Scientist: The target is a DUF2283 domain-containing protein from an Actinomycetes bacterium: MTITIAGIEFDNVEYYRRGDVLSLWVGEPRKPAYDDASPEGHYLQFGEDGALIAITIVNARSIFEREGKIPITLPTHQVEATDLGAVLAAA

The starting binder is a nanobody: QVQLQESGGGLVQAGGSLRLSCAASGRTSSIYSMGWFRKAPGKEREFVAAIRLSSGSTYYADSVKGRFAFSRDNAKNTVYLQMNSLKPEDTAVYYCVASEARGPPYALDILYDYWGQGTQVTVSS

The two are predicted to dock like this:
Amino acid sequence: MTITIAGIEFDNVEYYRRGDVLSLWVGEPRKPAYDDASPEGHYLQFGEDGALIAITIVNARSIFEREGKIPITLPTHQVEATDLGAVLAAA
Amino acid sequence: QVQLQESGGGLVQAGGSLRLSCAASGRTSSIYSMGWFRKAPGKEREFVAAIRLSSGSTYYADSVKGRFAFSRDNAKNTVYLQMNSLKPEDTAVYYCVASEARGPPYALDILYDYWGQGTQVTVSS
């Protein structure tokens, strides 16, 4: 199953019911180069190349039932456009 | 059902080393990761280290990176945490943990289905 968020394709999706944790990650699980938090408090993991490789949402069902959606703010979209703007004609 | 049994804790002087062991038994084919959390008096439980059983990839908390090393037996039912250059702040009860979750968020205690009884590590100054 593939879920696209902000142009990033997450080909792995796992809902861990016991903890109400929704995990999204790209490819085979990789050791993150660093972690960060979204403004909503979601866990973000990044690879050595700066690419977002995982999003982990604690209380995912609770948030969805309360708000009807799961808002996710990601930092990488603007940075990628700035860094690759001269190369990205189709972006 | 998986059972975890820790061993190897004890008292050691700062700068010393200890090796923790955790033996898993039961339905061990259902677990994807094993790891260690620790609980010190007056502090919340914190992640120490984890290993992905399929790939052998290891993950460490920043506070122990470079000092602690994860390994496992050929049988894949026993994991070890080699703790070097120990500091007084490493004093805690260390819990072996195991997870049936397939995803990478190794540092979240709520993703670990099985917990050992804990083994005390005390680092004197």
């Amino acid at each position: 199953m593939t879920i696209t968020i902000a142009g990033i394709e997450f080909d792995n999706v796992e809902y861990y019911r016991r903890g109400d944790v929704l995990s999204l990650w790209v490819g085979e699980p990789r050791k993150p180069a660093y972690d960060d938090a979204s403004p909503e408090g979601h866990y973000l993991q990044f690879g050595e190349d700066g690419a977002l490789i995982a999003i982990t949402i604690v209380n995912a069902r609770s948030i969805f039932e309360r708000e009807g959606k799961i808002p996710i703010t990601l930092p990488t979209h603007q940075v990628e456009a700035t860094d690759l703007g001269a190369v990205l004609a189709a972006a | 059902q998986v059972q975890l049994q820790e061993s190897g804790g004890g008292l050691v002087q700062a700068g010393g080393s200890l090796r923790l062991s955790c033996a898993a038994s039961g339905r061990t084919s259902s677990i994807y990761s094993m790891g260690w959390f620790r609980k010190a008096p007056g502090k919340e439980r914190e992640f120490v280290a984890a290993i992905r059983l399929s790939s052998g990839s290891t993950y460490y908390a920043d506070s122990v990176k470079g000092r602690f090393a994860f390994s496992r037996d050929n049988a894949k039912n026993t994991v070890y945490l080699q703790m070097n250059s120990l500091k007084p702040e490493d004093t805690a009860v260390y819990y072996c943990v195991a997870s049936e979750a397939r995803g990478p968020p190794y540092a979240l205690d709520i993703l670990y289905d099985y917990w050992g009884q804990g083994t005390q590590v005390t680092v004197s100054s």

Where do they meet?

Colleague: Numbering each chain sequentially, the binder's CDR3 loop lies across target strands bearing E14, Y16, V21, W25 and Y43, and reaches helical R18. CDR2 meets the target loop containing P29, K31 and P32. All structures and binding effects here are computed, not measured, and may be mistaken.

Scientist: Is the candidate S55→M/Y59→L/R102→Y/P105→G deleterious to binding?

Colleague: Yes, it is predicted to be severely deleterious. Originally, binder R102 forms a salt bridge with target E14, Y59 rests against target K31 and P32, P105 grazes target Q45, and S55 has no stable contact. Losing the charge pair may matter, but the candidate has no reliable pose, and the substitutions' effects cannot be separated.

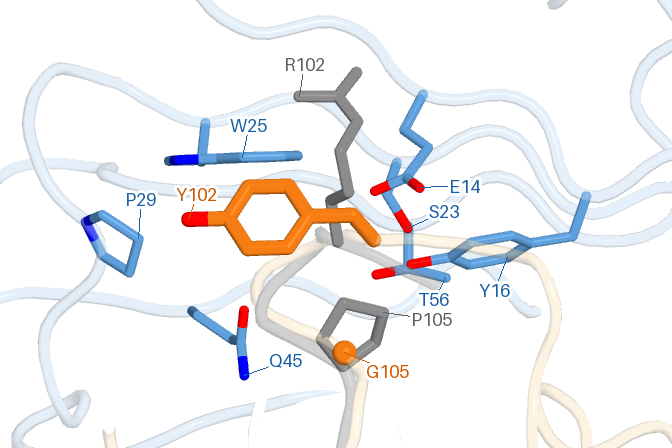
R102→Y and P105→G near target E14, W25 and Q45, with old side chains gray, new ones orange and target residues blue. Dashes in these pictures mark polar contacts in a single prediction; the description keeps to bonds found in a majority of the models.

Scientist: Is binding enhanced by P104→Y?

Colleague: No, predicted binding is essentially unaltered. Proline lies against target W25. Tyrosine keeps that contact, reaches target P29, P32, Q45 and A54, and hydrogen-bonds to the R30 backbone. A wider footprint need not help, and proline stays.

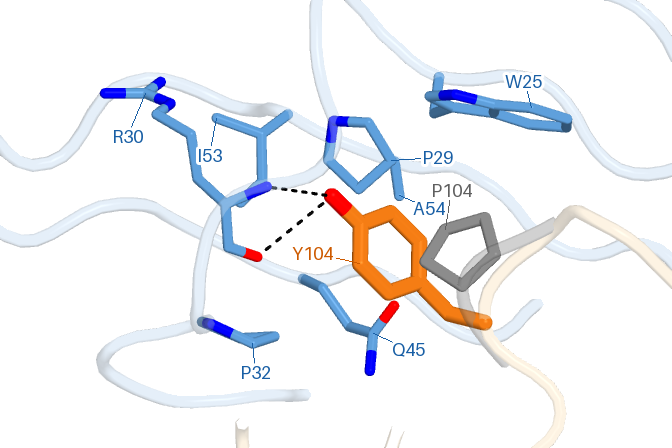
P104→Y among target W25, P29, R30, P32, Q45 and A54.

Scientist: Does binding get worse or better with L111→Y?

Colleague: Worse, the predictions say. This CDR3 leucine nestles against target Y16 and V21, while the tyrosine candidate cannot be placed confidently. A larger, rigid ring may fit that hydrophobic patch poorly.

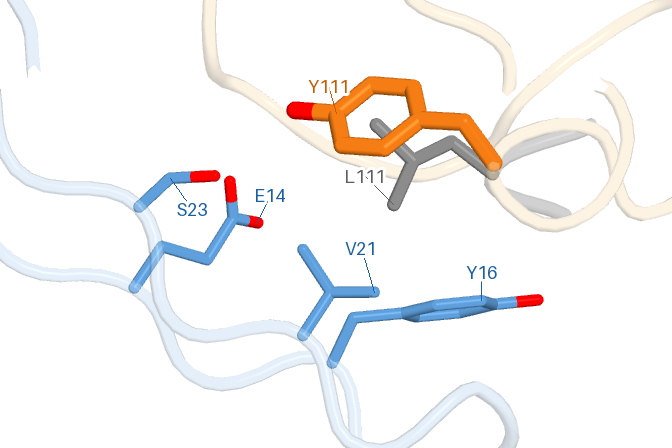
L111→Y near target Y16 and V21.

Scientist: If the incumbent, still our starting design, acquires A101→L/P104→W/L108→F/L111→F, which way does binding move?

Colleague: Downward, by prediction. Binder A101 skims target E14 and Y16, while P104, L108 and L111 cover target W25, Y43, and Y16 with V21, respectively. Every substitution adds bulk, so crowding is plausible, though no dependable pose shows it.

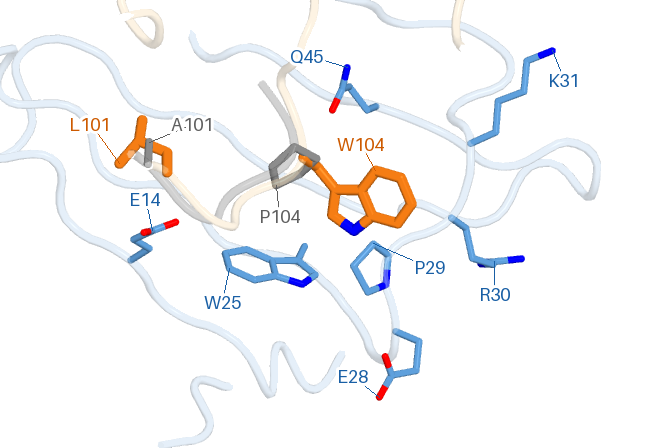
P104→W and A101→L near target E14, W25 and Q45.

Scientist: Can I order R102→W without worrying about losing binding?

Colleague: No, binding is expected to drop sharply. Arginine engages target E14 through packing, a backbone hydrogen bond and the salt bridge. Tryptophan cannot supply the positive charge, which may explain the loss, but its placement is uncertain.

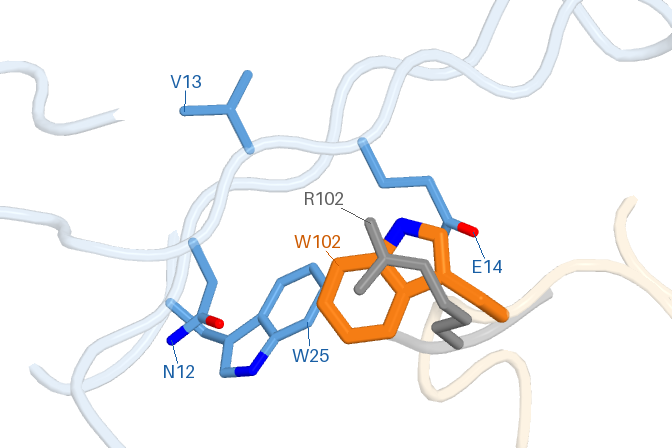
R102→W, laid onto the earlier design's pose, near target N12, E14 and W25.

Scientist: Is P105→A deleterious?

Colleague: No, it is predicted to be advantageous and becomes the incumbent. Proline only brushes target Q45, whereas alanine settles against target T56. Backbone hydrogen bonds appear between binder P104 and target Q45, and binder T58 and target K31, although some packing against target P32 and Y16 goes. Removing proline's constraint may let CDR3 seat better.

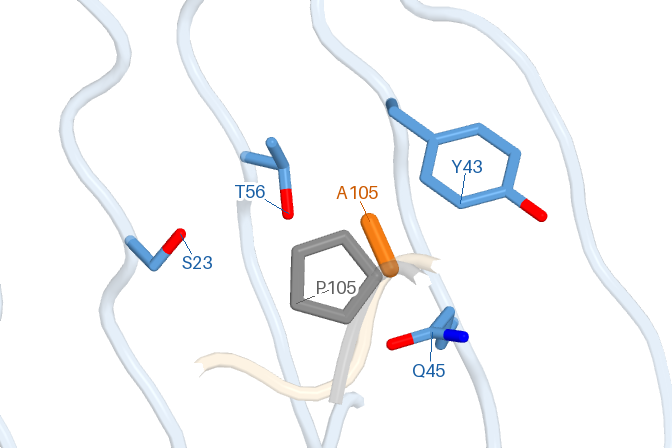
P105→A near target Y43, Q45 and T56.

Scientist: Does G103→F enhance binding?

Colleague: No, modelled binding is greatly diminished. This CDR3 glycine makes a backbone hydrogen bond to target E14, and no convincing pose emerges with phenylalanine. The loop probably runs too close to the target to admit a ring.

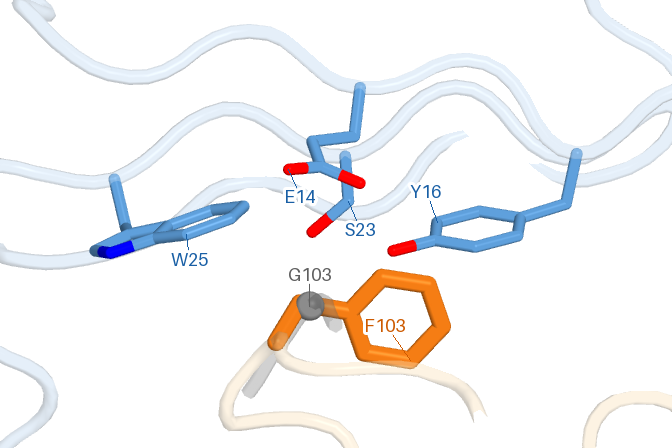
G103→F near target E14, Y16, S23 and W25.

Scientist: Is binding worse or better with R52→Y?

Colleague: Worse, as computed. In CDR2, arginine leans on target P29, while tyrosine finds no lasting contact. Hydrogen bonds from binder T58 to target K31 and binder Y106 to target D35 vanish, and binder K65 approaches the likewise positive K31. Arginine may help position this edge of the interface.

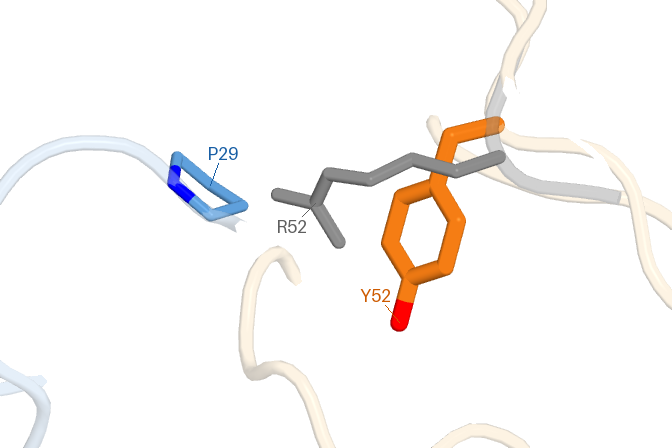
R52→Y beside target P29.

Scientist: Suppose the incumbent acquires G103→D. Where does binding go?

Colleague: Steeply downward, in the predictions. Aspartate trades glycine's backbone bond to target E14 for one to Y16, and hydrogen-bonds to target S23 and T56. However, the bonds to target K31 and D35 disappear. Burying a negative charge near E14 may cost more than the new contacts repay.

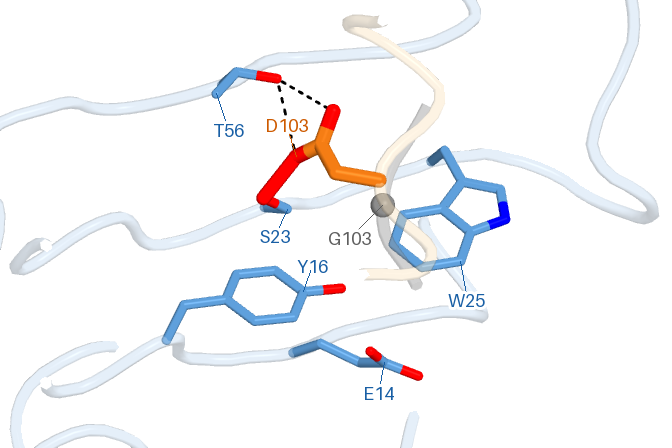
G103→D among target E14, Y16, S23 and T56.

Scientist: Can I order R102→D without risking binding?

Colleague: No, a large drop is predicted. Aspartate retains the backbone bond to target E14 and contact with W25, but loses arginine's packing against E14, and the bonds to target K31 and D35 go too. Repulsion between neighboring carboxylates is a likely contributor.

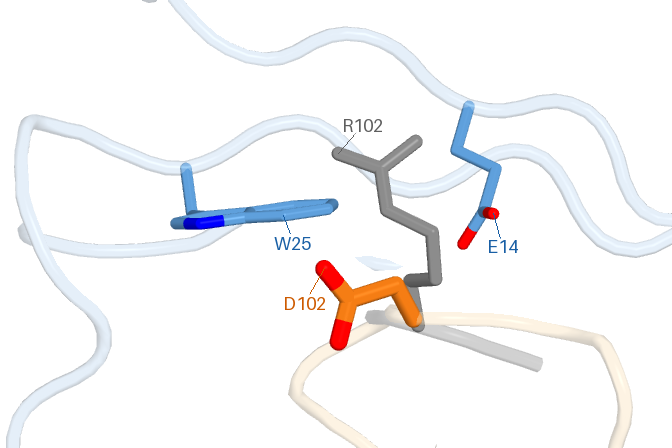
R102→D beside target E14 and W25.

Scientist: Is Y112→S deleterious to binding?

Colleague: Yes, strongly so in the predictions. This CDR3 tyrosine hardly meets target Y16, and the serine candidate has no trustworthy pose. The contacts do not explain so large a loss.

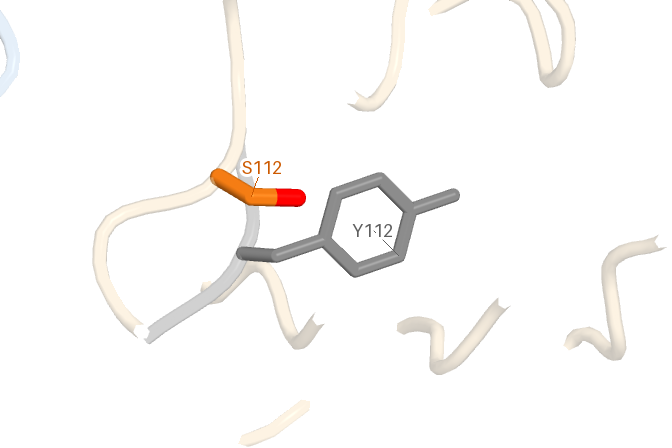
Y112→S, with no target residue close enough to be drawn.

Scientist: Is binding enhanced by Y59→N?

Colleague: No, it is computed to be about the same. Tyrosine rests on target K31, while asparagine only skims K31 and P32, suggesting this CDR2 ring contributes little. The incumbent keeps tyrosine.

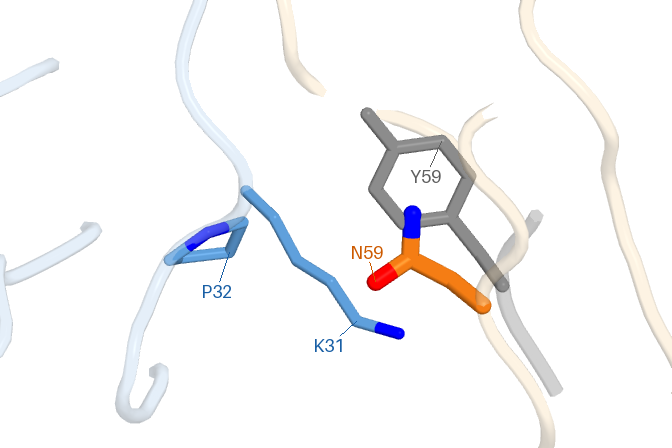
Y59→N beside target K31 and P32.

Scientist: Does L111→F make binding worse or better?

Colleague: Worse is the prediction. Leucine has a backbone bond to target Y16 and fits against V21; phenylalanine merely grazes Y16. Binder I110 also leaves target V21, and the bonds to target K31 and D35 are lost. As with tyrosine, a ring seems a poor shape here.

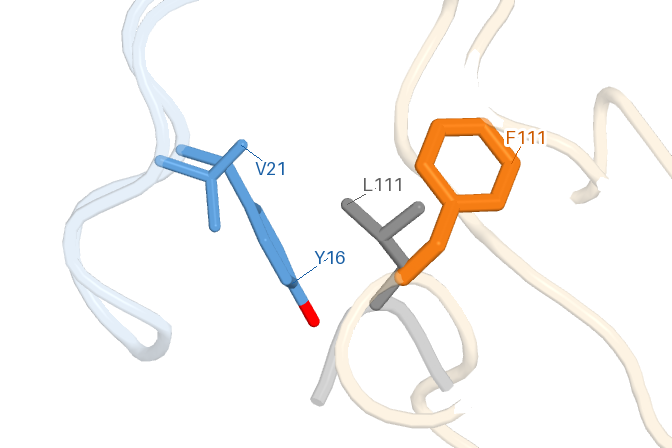
L111→F beside target Y16 and V21.

Scientist: If the incumbent takes on A105→M, which way does binding move?

Colleague: Upward, by prediction, and this becomes the incumbent. Methionine keeps alanine's contact with target T56 and extends to Y43, where its flexible, nonpolar chain plausibly suits the aromatic surface. Binder L111 regains packing against target Y16, though binder P104 loses its backbone bond to target Q45.

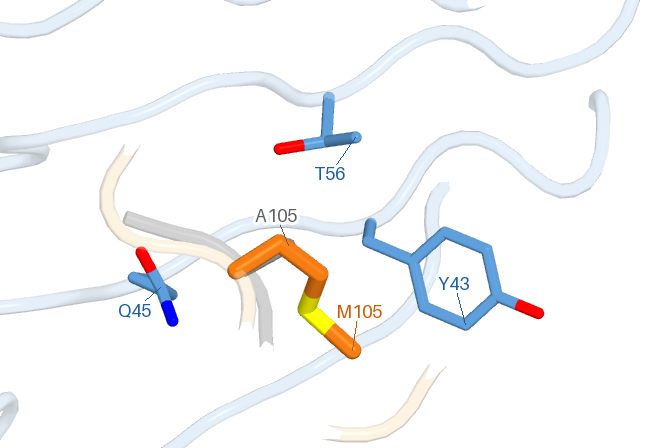
A105→M near target Y43, Q45 and T56.

Scientist: Can I order T58→Q/Y59→W/G103→R/D113→N without losing binding?

Colleague: No, binding is expected to fall heavily. In the incumbent, T58 and Y59 engage target K31, G103 bonds to target E14, and D113 hydrogen-bonds to target Y16 and pairs with R18's charge. Neutralizing D113 or crowding position 103 could hurt, but the pose is unresolved and no single cause is isolated.

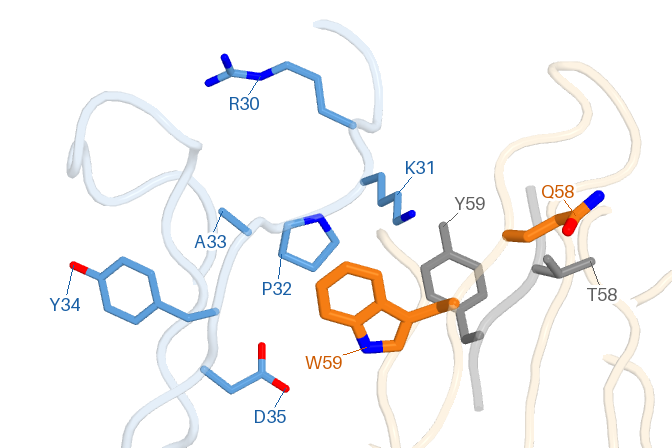
Y59→W and T58→Q near target K31, P32 and D35.

Scientist: Is T58→A/R102→M/Y106→A/L111→I deleterious?

Colleague: Yes, the predicted loss is large. Methionine preserves arginine's contacts with target E14 and W25. However, binder A58 loses the backbone bond to target K31, A106 lacks the hydrogen bond to target D35, and I111 only brushes target Y16 and leaves V21. Any of these could contribute.

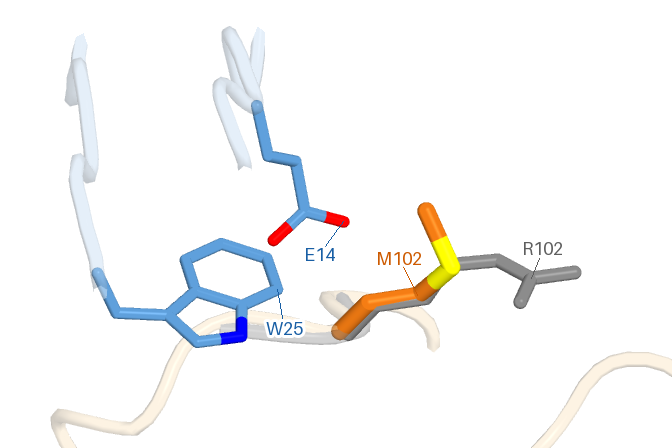
R102→M beside target E14 and W25.

Scientist: Is binding enhanced by A101→S/G103→S/I110→Q/Y112→V?

Colleague: Yes, modelled binding is enhanced, and all four CDR3 substitutions enter the incumbent. Binder S101 keeps alanine's contact with target Y16 and adds a hydrogen bond to E14. Binder S103 exchanges glycine's backbone bond to E14 for a hydrogen bond to target S23. Binder Q110 loosens isoleucine's hold on target V21 and V58, while binder V112 gains a backbone bond to target Y16.

Backbone bonds also form from binder P104 and D113 to target Q45 and R18, respectively. Small hydroxyl groups may suit the tight polar space, and valine may support an extended backbone better than serine at 112, but the credit belongs to the group.

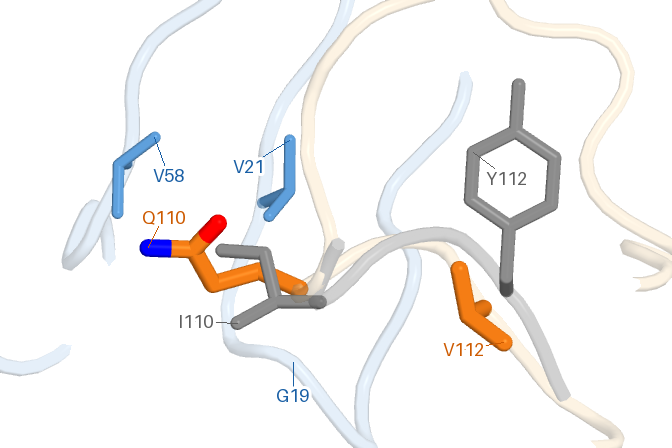
I110→Q and Y112→V with target G19, V21 and V58.

Scientist: Does binding get worse or better with Y106→R?

Colleague: Much worse, according to the predictions. This CDR3 tyrosine hydrogen-bonds to target D35. Arginine finds no steady partner despite its complementary charge, and backbone bonds to target K31 and Q45 disappear. Geometry seems to matter more than charge here.

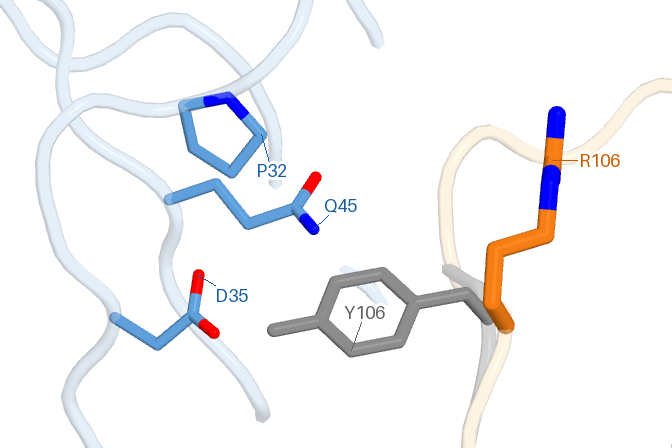
Y106→R near target P32, D35 and Q45.

Scientist: Which design is best overall?

Colleague: The one carrying A101→S/G103→S/P105→M/I110→Q/Y112→V, predicted to bind far better than the start, with a confidently modelled interface: QVQLQESGGGLVQAGGSLRLSCAASGRTSSIYSMGWFRKAPGKEREFVAAIRLSSGSTYYADSVKGRFAFSRDNAKNTVYLQMNSLKPEDTAVYYCVASESRSPMYALDQLVDYWGQGTQVTVSS

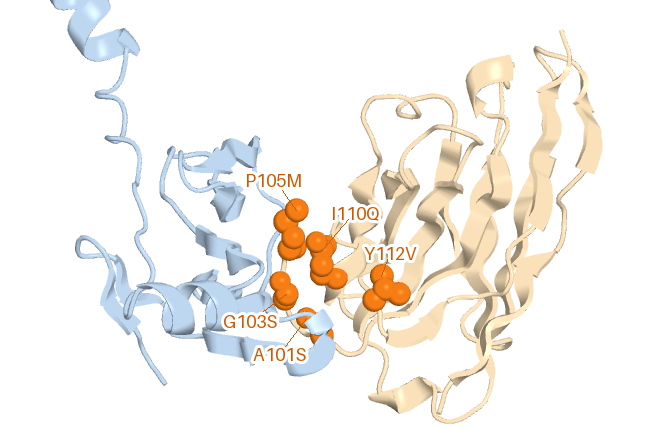
The whole final complex, with the target pale blue, the binder pale orange and side chains that differ from the start as orange spheres.

Scientist: What does this target want from a binder?

Colleague: The predictions favor an interface carried by CDR3: arginine at 102 beside target E14 and W25, methionine at 105 against target Y43 and T56, tyrosine at 106 for target D35, and leucine at 111 on target Y16 and V21. Serines at 101 and 103, glutamine at 110 and valine at 112 are favored as a set. Binder L108 covers target Y43 and V58, and binder D113 pairs with target R18, though neither is tested alone. In CDR2, R52 appears worth keeping.

On the binder, the predictions disfavor rings at 111, bulk or charge at 103, tryptophan or aspartate at 102, arginine at 106 and serine at 112. They tolerate asparagine at 59 and tyrosine at 104 without rewarding either.